Nanobody mutations against ribosomal protein uS5

The target is small ribosomal subunit protein uS5 from Bacteroides thetaiotaomicron.

Target sequence: MAGVNNRVKVTNDIELKDRLVAINRVTKVTKGGRTFSFSAIVVVGNEEGIIGWGLGKAGEVTAAIAKGVESAKKNLVKVPVLKGTVPHEQSAKFGGAEVFIKPASHGTGVVAGGAMRAVLESVGITDVLAKSKGSSNPHNLVKATIEALSEMRDARMIAQNRGISVEKVFRG

Starting nanobody, numbered sequentially along the chain: EVQLVESGGGLVQAGGSLRLSCVASGINIGKHYMAWYRQPPGNERDWVATIYSSSNVSADSVKGRFTVSRDNAKNTLYLQMNSLEPEDTATYYCWDAKNKIWGQGTLVTVSS

The predicted pose of the binder on its target:
Amino acid sequence: MAGVNNRVKVTNDIELKDRLVAINRVTKVTKGGRTFSFSAIVVVGNEEGIIGWGLGKAGEVTAAIAKGVESAKKNLVKVPVLKGTVPHEQSAKFGGAEVFIKPASHGTGVVAGGAMRAVLESVGITDVLAKSKGSSNPHNLVKATIEALSEMRDARMIAQNRGISVEKVFRG
Amino acid sequence: EVQLVESGGGLVQAGGSLRLSCVASGINIGKHYMAWYRQPPGNERDWVATIYSSSNVSADSVKGRFTVSRDNAKNTLYLQMNSLEPEDTATYYCWDAKNKIWGQGTLVTVSS
Repeated sequence: MAGVNNRVKVTNDIELKDRLVAINRVTKVTKGGRTFSFSAIVVVGNEEGIIGWGLGKAGEVTAAIAKGVESAKKNLVKVPVLKGTVPHEQSAKFGGAEVFIKPASHGTGVVAGGAMRAVLESVGITDVLAKSKGSSNPHNLVKATIEALSEMRDARMIAQNRGISVEKVFRG
Repeated sequence: EVQLVESGGGLVQAGGSLRLSCVASGINIGKHYMAWYRQPPGNERDWVATIYSSSNVSADSVKGRFTVSRDNAKNTLYLQMNSLEPEDTATYYCWDAKNKIWGQGTLVTVSS
């Protein structure tokens, strides 16, 4: 249960930065005619392995973003980031989206589409190869990317779970 | 009392540029979600751009042409408008989301 074991609560010592992934205008049909609302998909992260996402809905864009930020702060997880990249290859699916994330060497940069890039940069990854297939829906892409990151293990997590040294994990 | 005062509007030819300013008093704009809206003649107010935290976002119709920024020392919000089109003709308003306060607006007219 990677998601349950890596959950994080907001504290005063966690400095989070937010990033808008998508904003959509939605038409509502009411008794008095048409009205508009907005939905905002937001990621928050500390650029040091903490990441969350949220959805906000409001009649005004700035309010929708603010609601998205507050929602994301309630969904924080800690994921492995090693020297600006990820510890190993991982894939995950959500809805119709499938994502693939692969470690990359220093200097590669974040090679990813917009929704995946927002997540990867917010968590503090500077070098990574990422691609997706299937759905291009930002909501599904964000969730799949966070799921893939949440399923990753670094050597310290593997050693701790097995009661063995970090060096032994690396050698096998 | 919170006040927002826009300036910098005027008449400009298509393809031209303007920079709008919104000077705030009674609030610290660095700690607020701030936005620009515009109201074309005979139409409803429409969202242009929002600045929040260290990031900003713009409507698709102005993306790549308009840039929102702020100078916290001067307590001033800016809208840099480039490659102006006649469709950009509107009264432009500064908006403070926390207090739900509008400025009085500044008119931008883009001639063909």

All structures and binding effects described here are computed predictions, and none is an experimental measurement.

Problem. The first trial makes Y52->F/S53->N/S55->V in the binder's CDR2 loop. The starting design, which serves as the parent sequence, has no reliable pose, so the old residues have no assignable contacts. Is any binding penalty predicted?

Solution. Yes, a penalty is predicted. The variant cannot be placed with confidence either, so no contacts explain the result.

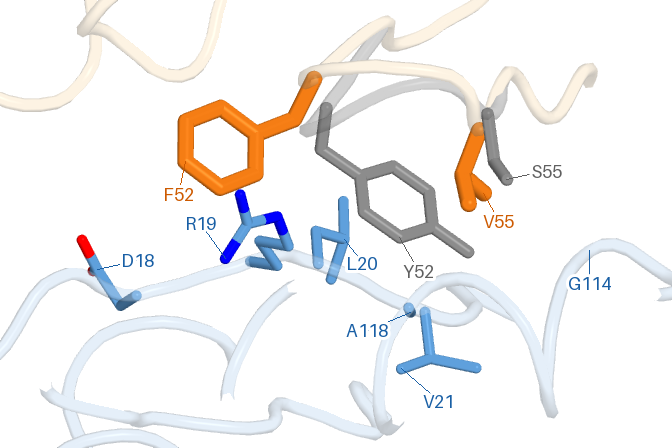
Y52->F and S55->V near target D18, R19 and L20, with the old binder laid onto the new pose; old side chains are gray, new ones orange and target residues blue. Here and below, any dashes link polar atoms that lie close in one sampled model; only those that persist from model to model count as bonds in the text.

Problem. T50->Y puts a large aromatic ring in place of a small CDR2 threonine whose partners are unknown. Would this variant be expected to bind less well than the parent sequence?

Solution. Yes, less well. The pose remains uncertain and offers no structural explanation.

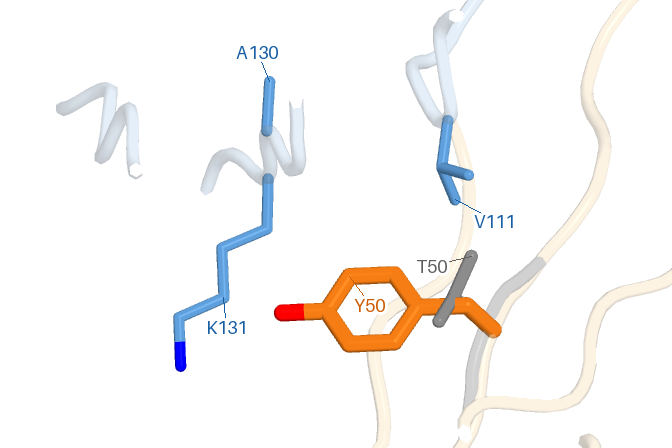
T50->Y near target V111, A130 and K131, with the old binder laid onto the new pose.

Problem. Y33->E exchanges a CDR1 tyrosine, also without established contacts, for an acid. Does this render the binder less effective in the model?

Solution. Yes, it is predicted to be less effective. With neither design reliably placed, the cause is unclear.

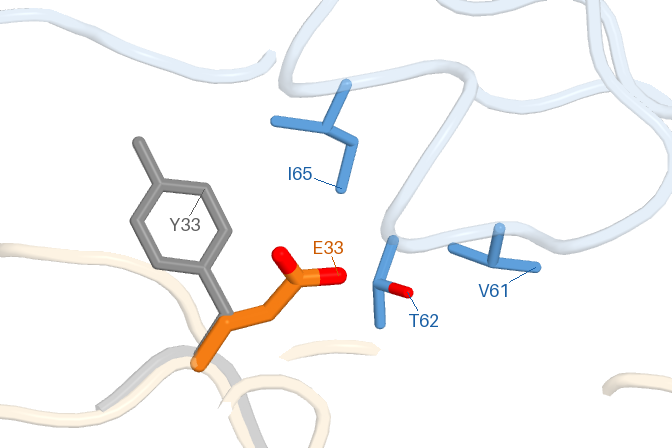
Y33->E near target V61, T62 and I65, with the old binder laid onto the new pose.

Problem. Y33->H/Y52->D/S53->K brings polar and charged side chains into CDR1 and CDR2, at positions with no known partners. Does it bring about stronger predicted binding?

Solution. No, predicted binding weakens. No dependable pose emerges, and the three effects cannot be separated.

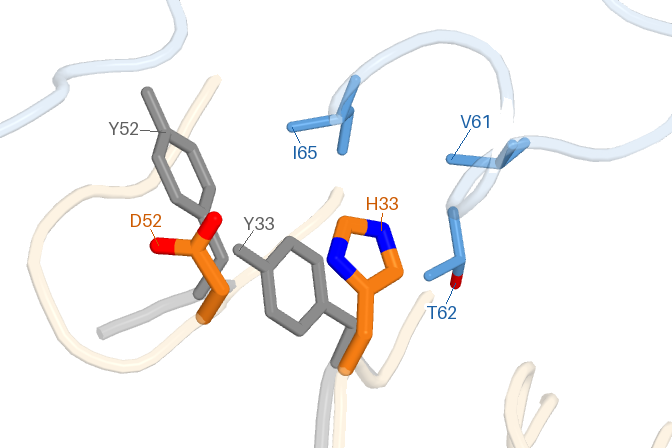
Y33->H and Y52->D near target V61, T62 and I65, with the old binder laid onto the new pose.

Problem. S55->N swaps a CDR2 serine, its contacts undetermined, for a somewhat larger polar residue. Does it sacrifice predicted binding strength?

Solution. No, predicted strength is roughly preserved. The pose is still unresolved, and the starting design remains the parent sequence.

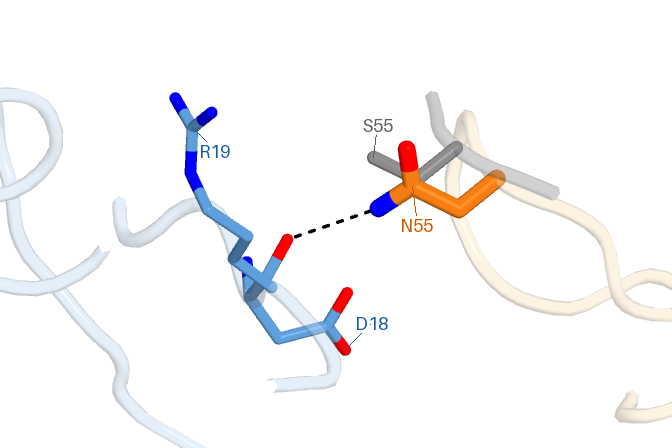
S55->N with target D18 and R19.

Problem. Y52->M replaces a CDR2 tyrosine that has no defined contacts with a flexible, nonpolar side chain. Is any binding penalty predicted?

Solution. None; the model gives a large bonus. A credible pose appears, with M52 lying against D18, R19 and L20 on a target strand and I65 on a target helix. Methionine probably bends to fit between strand and helix in a way that a rigid ring cannot. This variant becomes the parent sequence.

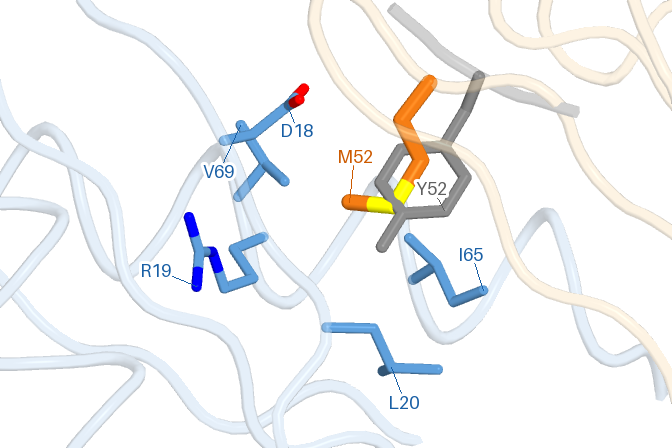
Y52->M with target D18, R19, L20, I65 and V69.

Problem. The next trial is Y33->N/S53->T/V57->L. Binder Y33 hydrogen-bonds to target D18 and rests on I65, A66 and V69. Binder S53 bonds to D18 through backbone and side chain, and V57 touches target L20. Would the variant be expected to bind less well than the parent sequence?

Solution. Yes, far less well, and it has no reliable pose. Losing the ring that covers the target helix is a plausible cause, though no mutation is tested alone.

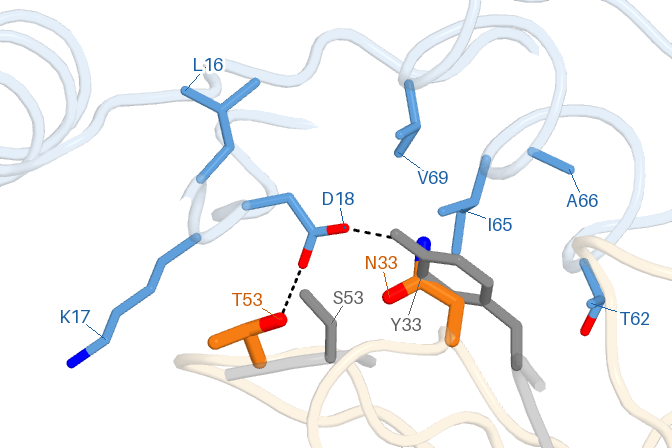
Y33->N and S53->T with target D18, I65, A66 and V69.

Problem. S55->R puts a long, positive side chain where the binder's serine hydrogen-bonds to the backbone of target D18. Does it render the binder less effective in the model?

Solution. Yes, predicted binding is far less effective. R55 lies against target R19, bringing like charges together. The serine's bond disappears, and neighboring binder S54 loses bonds to the backbone and side chain of D18. Repulsion and extra bulk probably disturb the loop's fit along the strand.

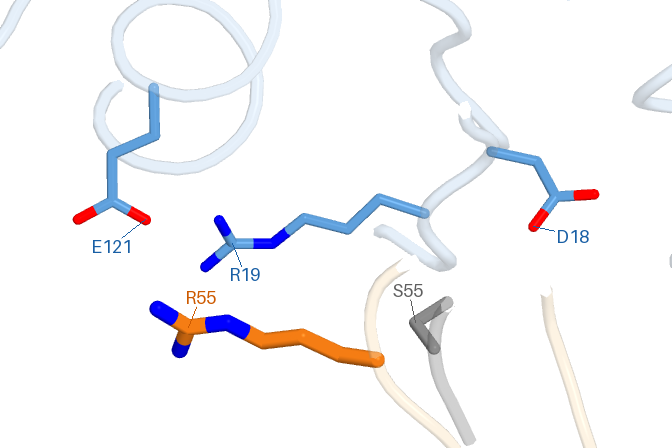
S55->R with target D18, R19 and E121.

Problem. S53->Y/S55->D/W95->R changes two serines that bond to target D18 and a CDR3 tryptophan that touches and hydrogen-bonds to target E60. Does it bring about stronger predicted binding?

Solution. No, predicted binding weakens sharply, and the binder can no longer be placed with confidence. The new charges might look complementary to target R19 and E60, but any benefit seems outweighed by disrupting contacts in two loops at once.

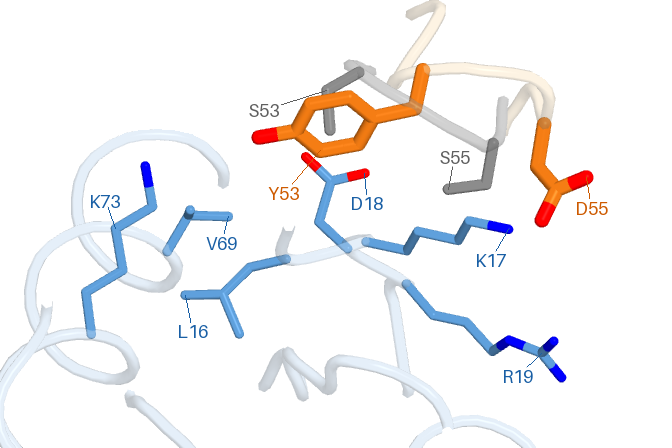
S53->Y and S55->D near target K17, D18 and R19, with the variant laid onto the parent's pose.

Problem. In T50->V/S53->Y/S55->R, the old threonine hydrogen-bonds to target T62 and nestles against T62 and I65, while both serines bond to target D18. Is predicted binding strength sacrificed?

Solution. Yes, predicted strength falls steeply, and the pose shifts. V50 contacts target V61 and I65 but has no hydroxyl to offer T62. Y53 only grazes target D18, and R55 only brushes L20. Binder D46 gains a salt bridge to target R25 and contact with F36, and binder W47 meets target F38. These gains apparently cannot make up for the lost hydrogen bonds, M52 leaving target D18 and R19, and Y33 leaving V69.

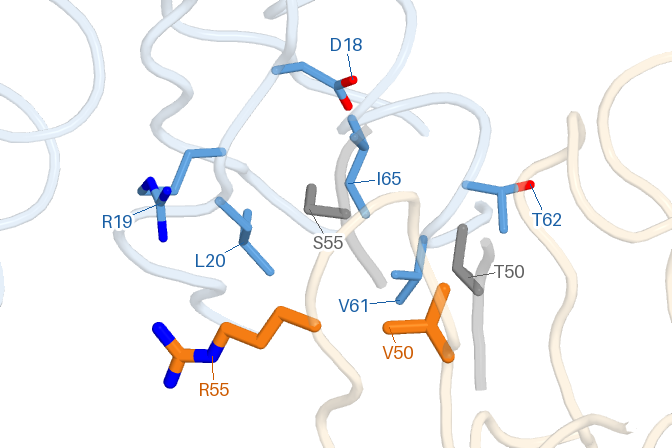
T50->V and S55->R with target D18, R19, L20, V61, T62 and I65.

Problem. Consider Y33->F/S54->H/S55->N. Binder Y33 bonds to target D18 and covers the helix. Binder S54 touches target K17 and bonds to both the backbone and side chain of D18, while S55 bonds to the D18 backbone. Is any binding penalty predicted?

Solution. Yes, a large one is predicted. F33 touches target D18, T62, I65, A66 and V69 but cannot hydrogen-bond. H54 now leans on and bonds to target R19, and N55 bonds to the backbone of L20. All three positions give up their bonds to D18, which the substitute bonds probably replace poorly.

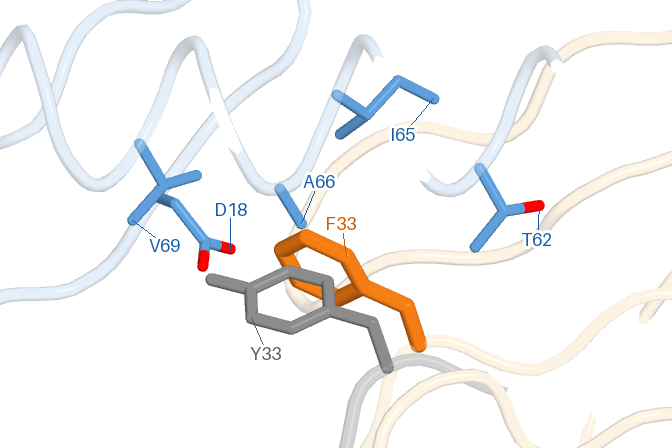
Y33->F with target D18, T62, I65, A66 and V69.

Problem. S54->L puts a bulkier, nonpolar residue in place of the serine that touches target K17 and bonds to D18. Would the variant be expected to bind less well than the parent sequence?

Solution. Yes, far less well. L54 sits against target K17 and R19 and retains only a backbone-to-backbone bond with D18. Binder S55 also loses its bond to D18, Y33 its contact with target I65, and W95 its bond to target E60. The small hydroxyl side chain therefore seems to help seat the wider interface.

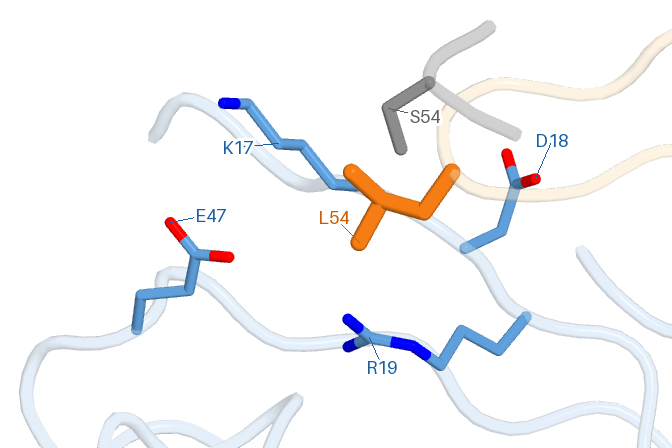
S54->L with target K17, D18, R19 and E47.

Problem. S53->I/S58->Y/A97->E spans CDR2 and CDR3. Binder S53 bonds to target D18 through backbone and side chain, S58 has no lasting target contact, and A97 touches target T62. Does this render the binder less effective in the model?

Solution. No, it is predicted to be more effective. I53 keeps the backbone bond and rests against D18, while Y58 makes no consistent contact. E97 reaches along the target helix to T62, A63 and A66. Binder Y37 and W95 both leave target E60 for T62, Y37 through hydrogen bonding and W95 through packing. Fuller coverage of the helix may explain the gain, but no single mutation can be credited. All three enter the parent sequence.

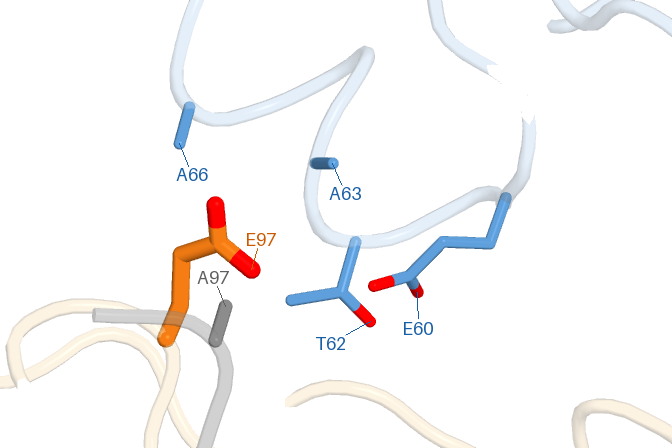
A97->E with target E60, T62, A63 and A66.

Problem. M52->W/I53->L/S55->Y alters the methionine touching target D18, R19 and I65, the isoleucine against D18, and the serine bonded to the D18 backbone. Does it bring about stronger predicted binding?

Solution. No, predicted binding is much weaker, with no trustworthy pose. Two large rings may crowd the loop against the strand, although their effects are not isolated.

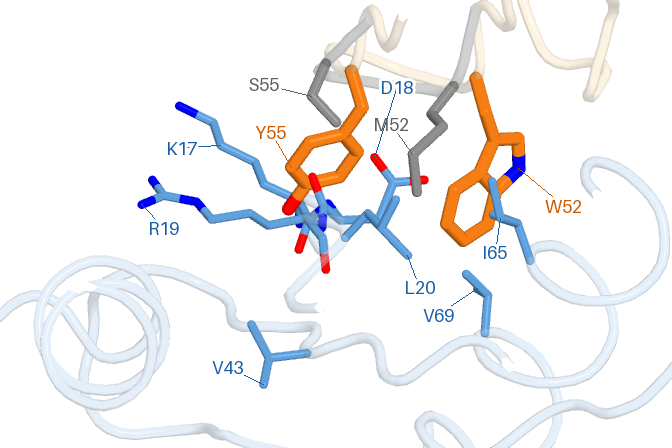
M52->W and S55->Y near target D18, R19, L20 and I65, with the variant laid onto the parent's pose.

Problem. M52->F/I53->S/E97->A puts a ring at position 52 and restores two starting residues. Binder M52 bridges the target's strand and helix, I53 contacts target D18, and E97 lies along T62, A63 and A66. Is predicted binding strength sacrificed?

Solution. Yes, heavily in the model, and the pose becomes uncertain. S53 and A97 supported a clear pose earlier alongside M52, so phenylalanine is the likeliest cause.

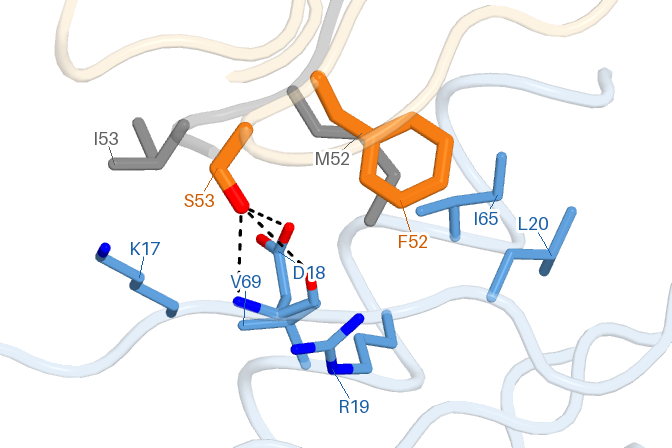
M52->F and I53->S with target D18, R19, L20 and I65.

Problem. M52->Y returns the starting tyrosine to the position that contacts target D18, R19 and I65. Is any binding penalty predicted?

Solution. Yes, a large penalty is predicted, and the model no longer settles on a pose. Since nothing else changes, the other retained mutations evidently cannot compensate for losing methionine.

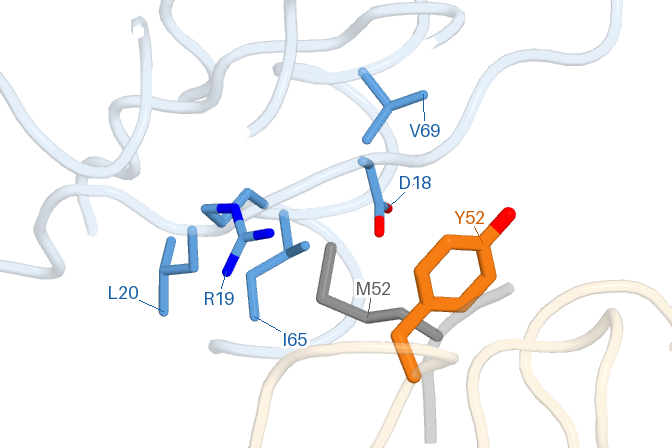
M52->Y with target D18, R19, L20, I65 and V69.

The best design overall carries Y52->M/S53->I/S58->Y/A97->E. It has a confidently modelled interface and is predicted to bind far better than the start.

Final sequence: EVQLVESGGGLVQAGGSLRLSCVASGINIGKHYMAWYRQPPGNERDWVATIMISSNVYADSVKGRFTVSRDNAKNTLYLQMNSLEPEDTATYYCWDEKNKIWGQGTLVTVSS

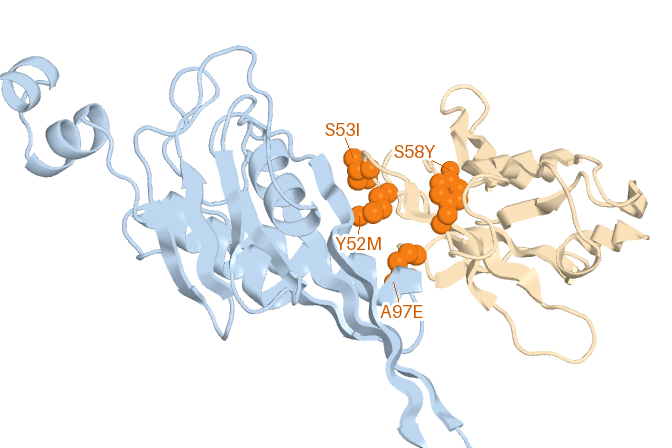
The whole final complex, with the target pale blue, the binder pale orange and side chains that differ from the start as orange spheres.

The predictions favor a binder that grips both the target strand from K17 to L20 and the helix from V61 to V69. Flexible, nonpolar methionine at binder position 52 joins these surfaces and has the clearest support. Target D18 calls for hydrogen bonds, supplied by small serines at 54 and 55, the backbone at 53, and tyrosine at 33, whose ring also covers target I65 and V69. Position 53 accommodates isoleucine, and binder V57 gives target L20 a nonpolar partner.

On the helix, the favored design offers target T62 hydroxyl groups from binder T50 and Y37, surrounded by A35, W95 and E97. Binder W47 covers target V61, and the length of E97 extends contact to A63 and A66, though most of these helix contacts are not tested singly. The predictions argue against aromatic rings at 52, bulky replacements for S54, a positive charge at 55 beside target R19, and combinations that trade away the hydrogen bonds to D18 for contacts elsewhere.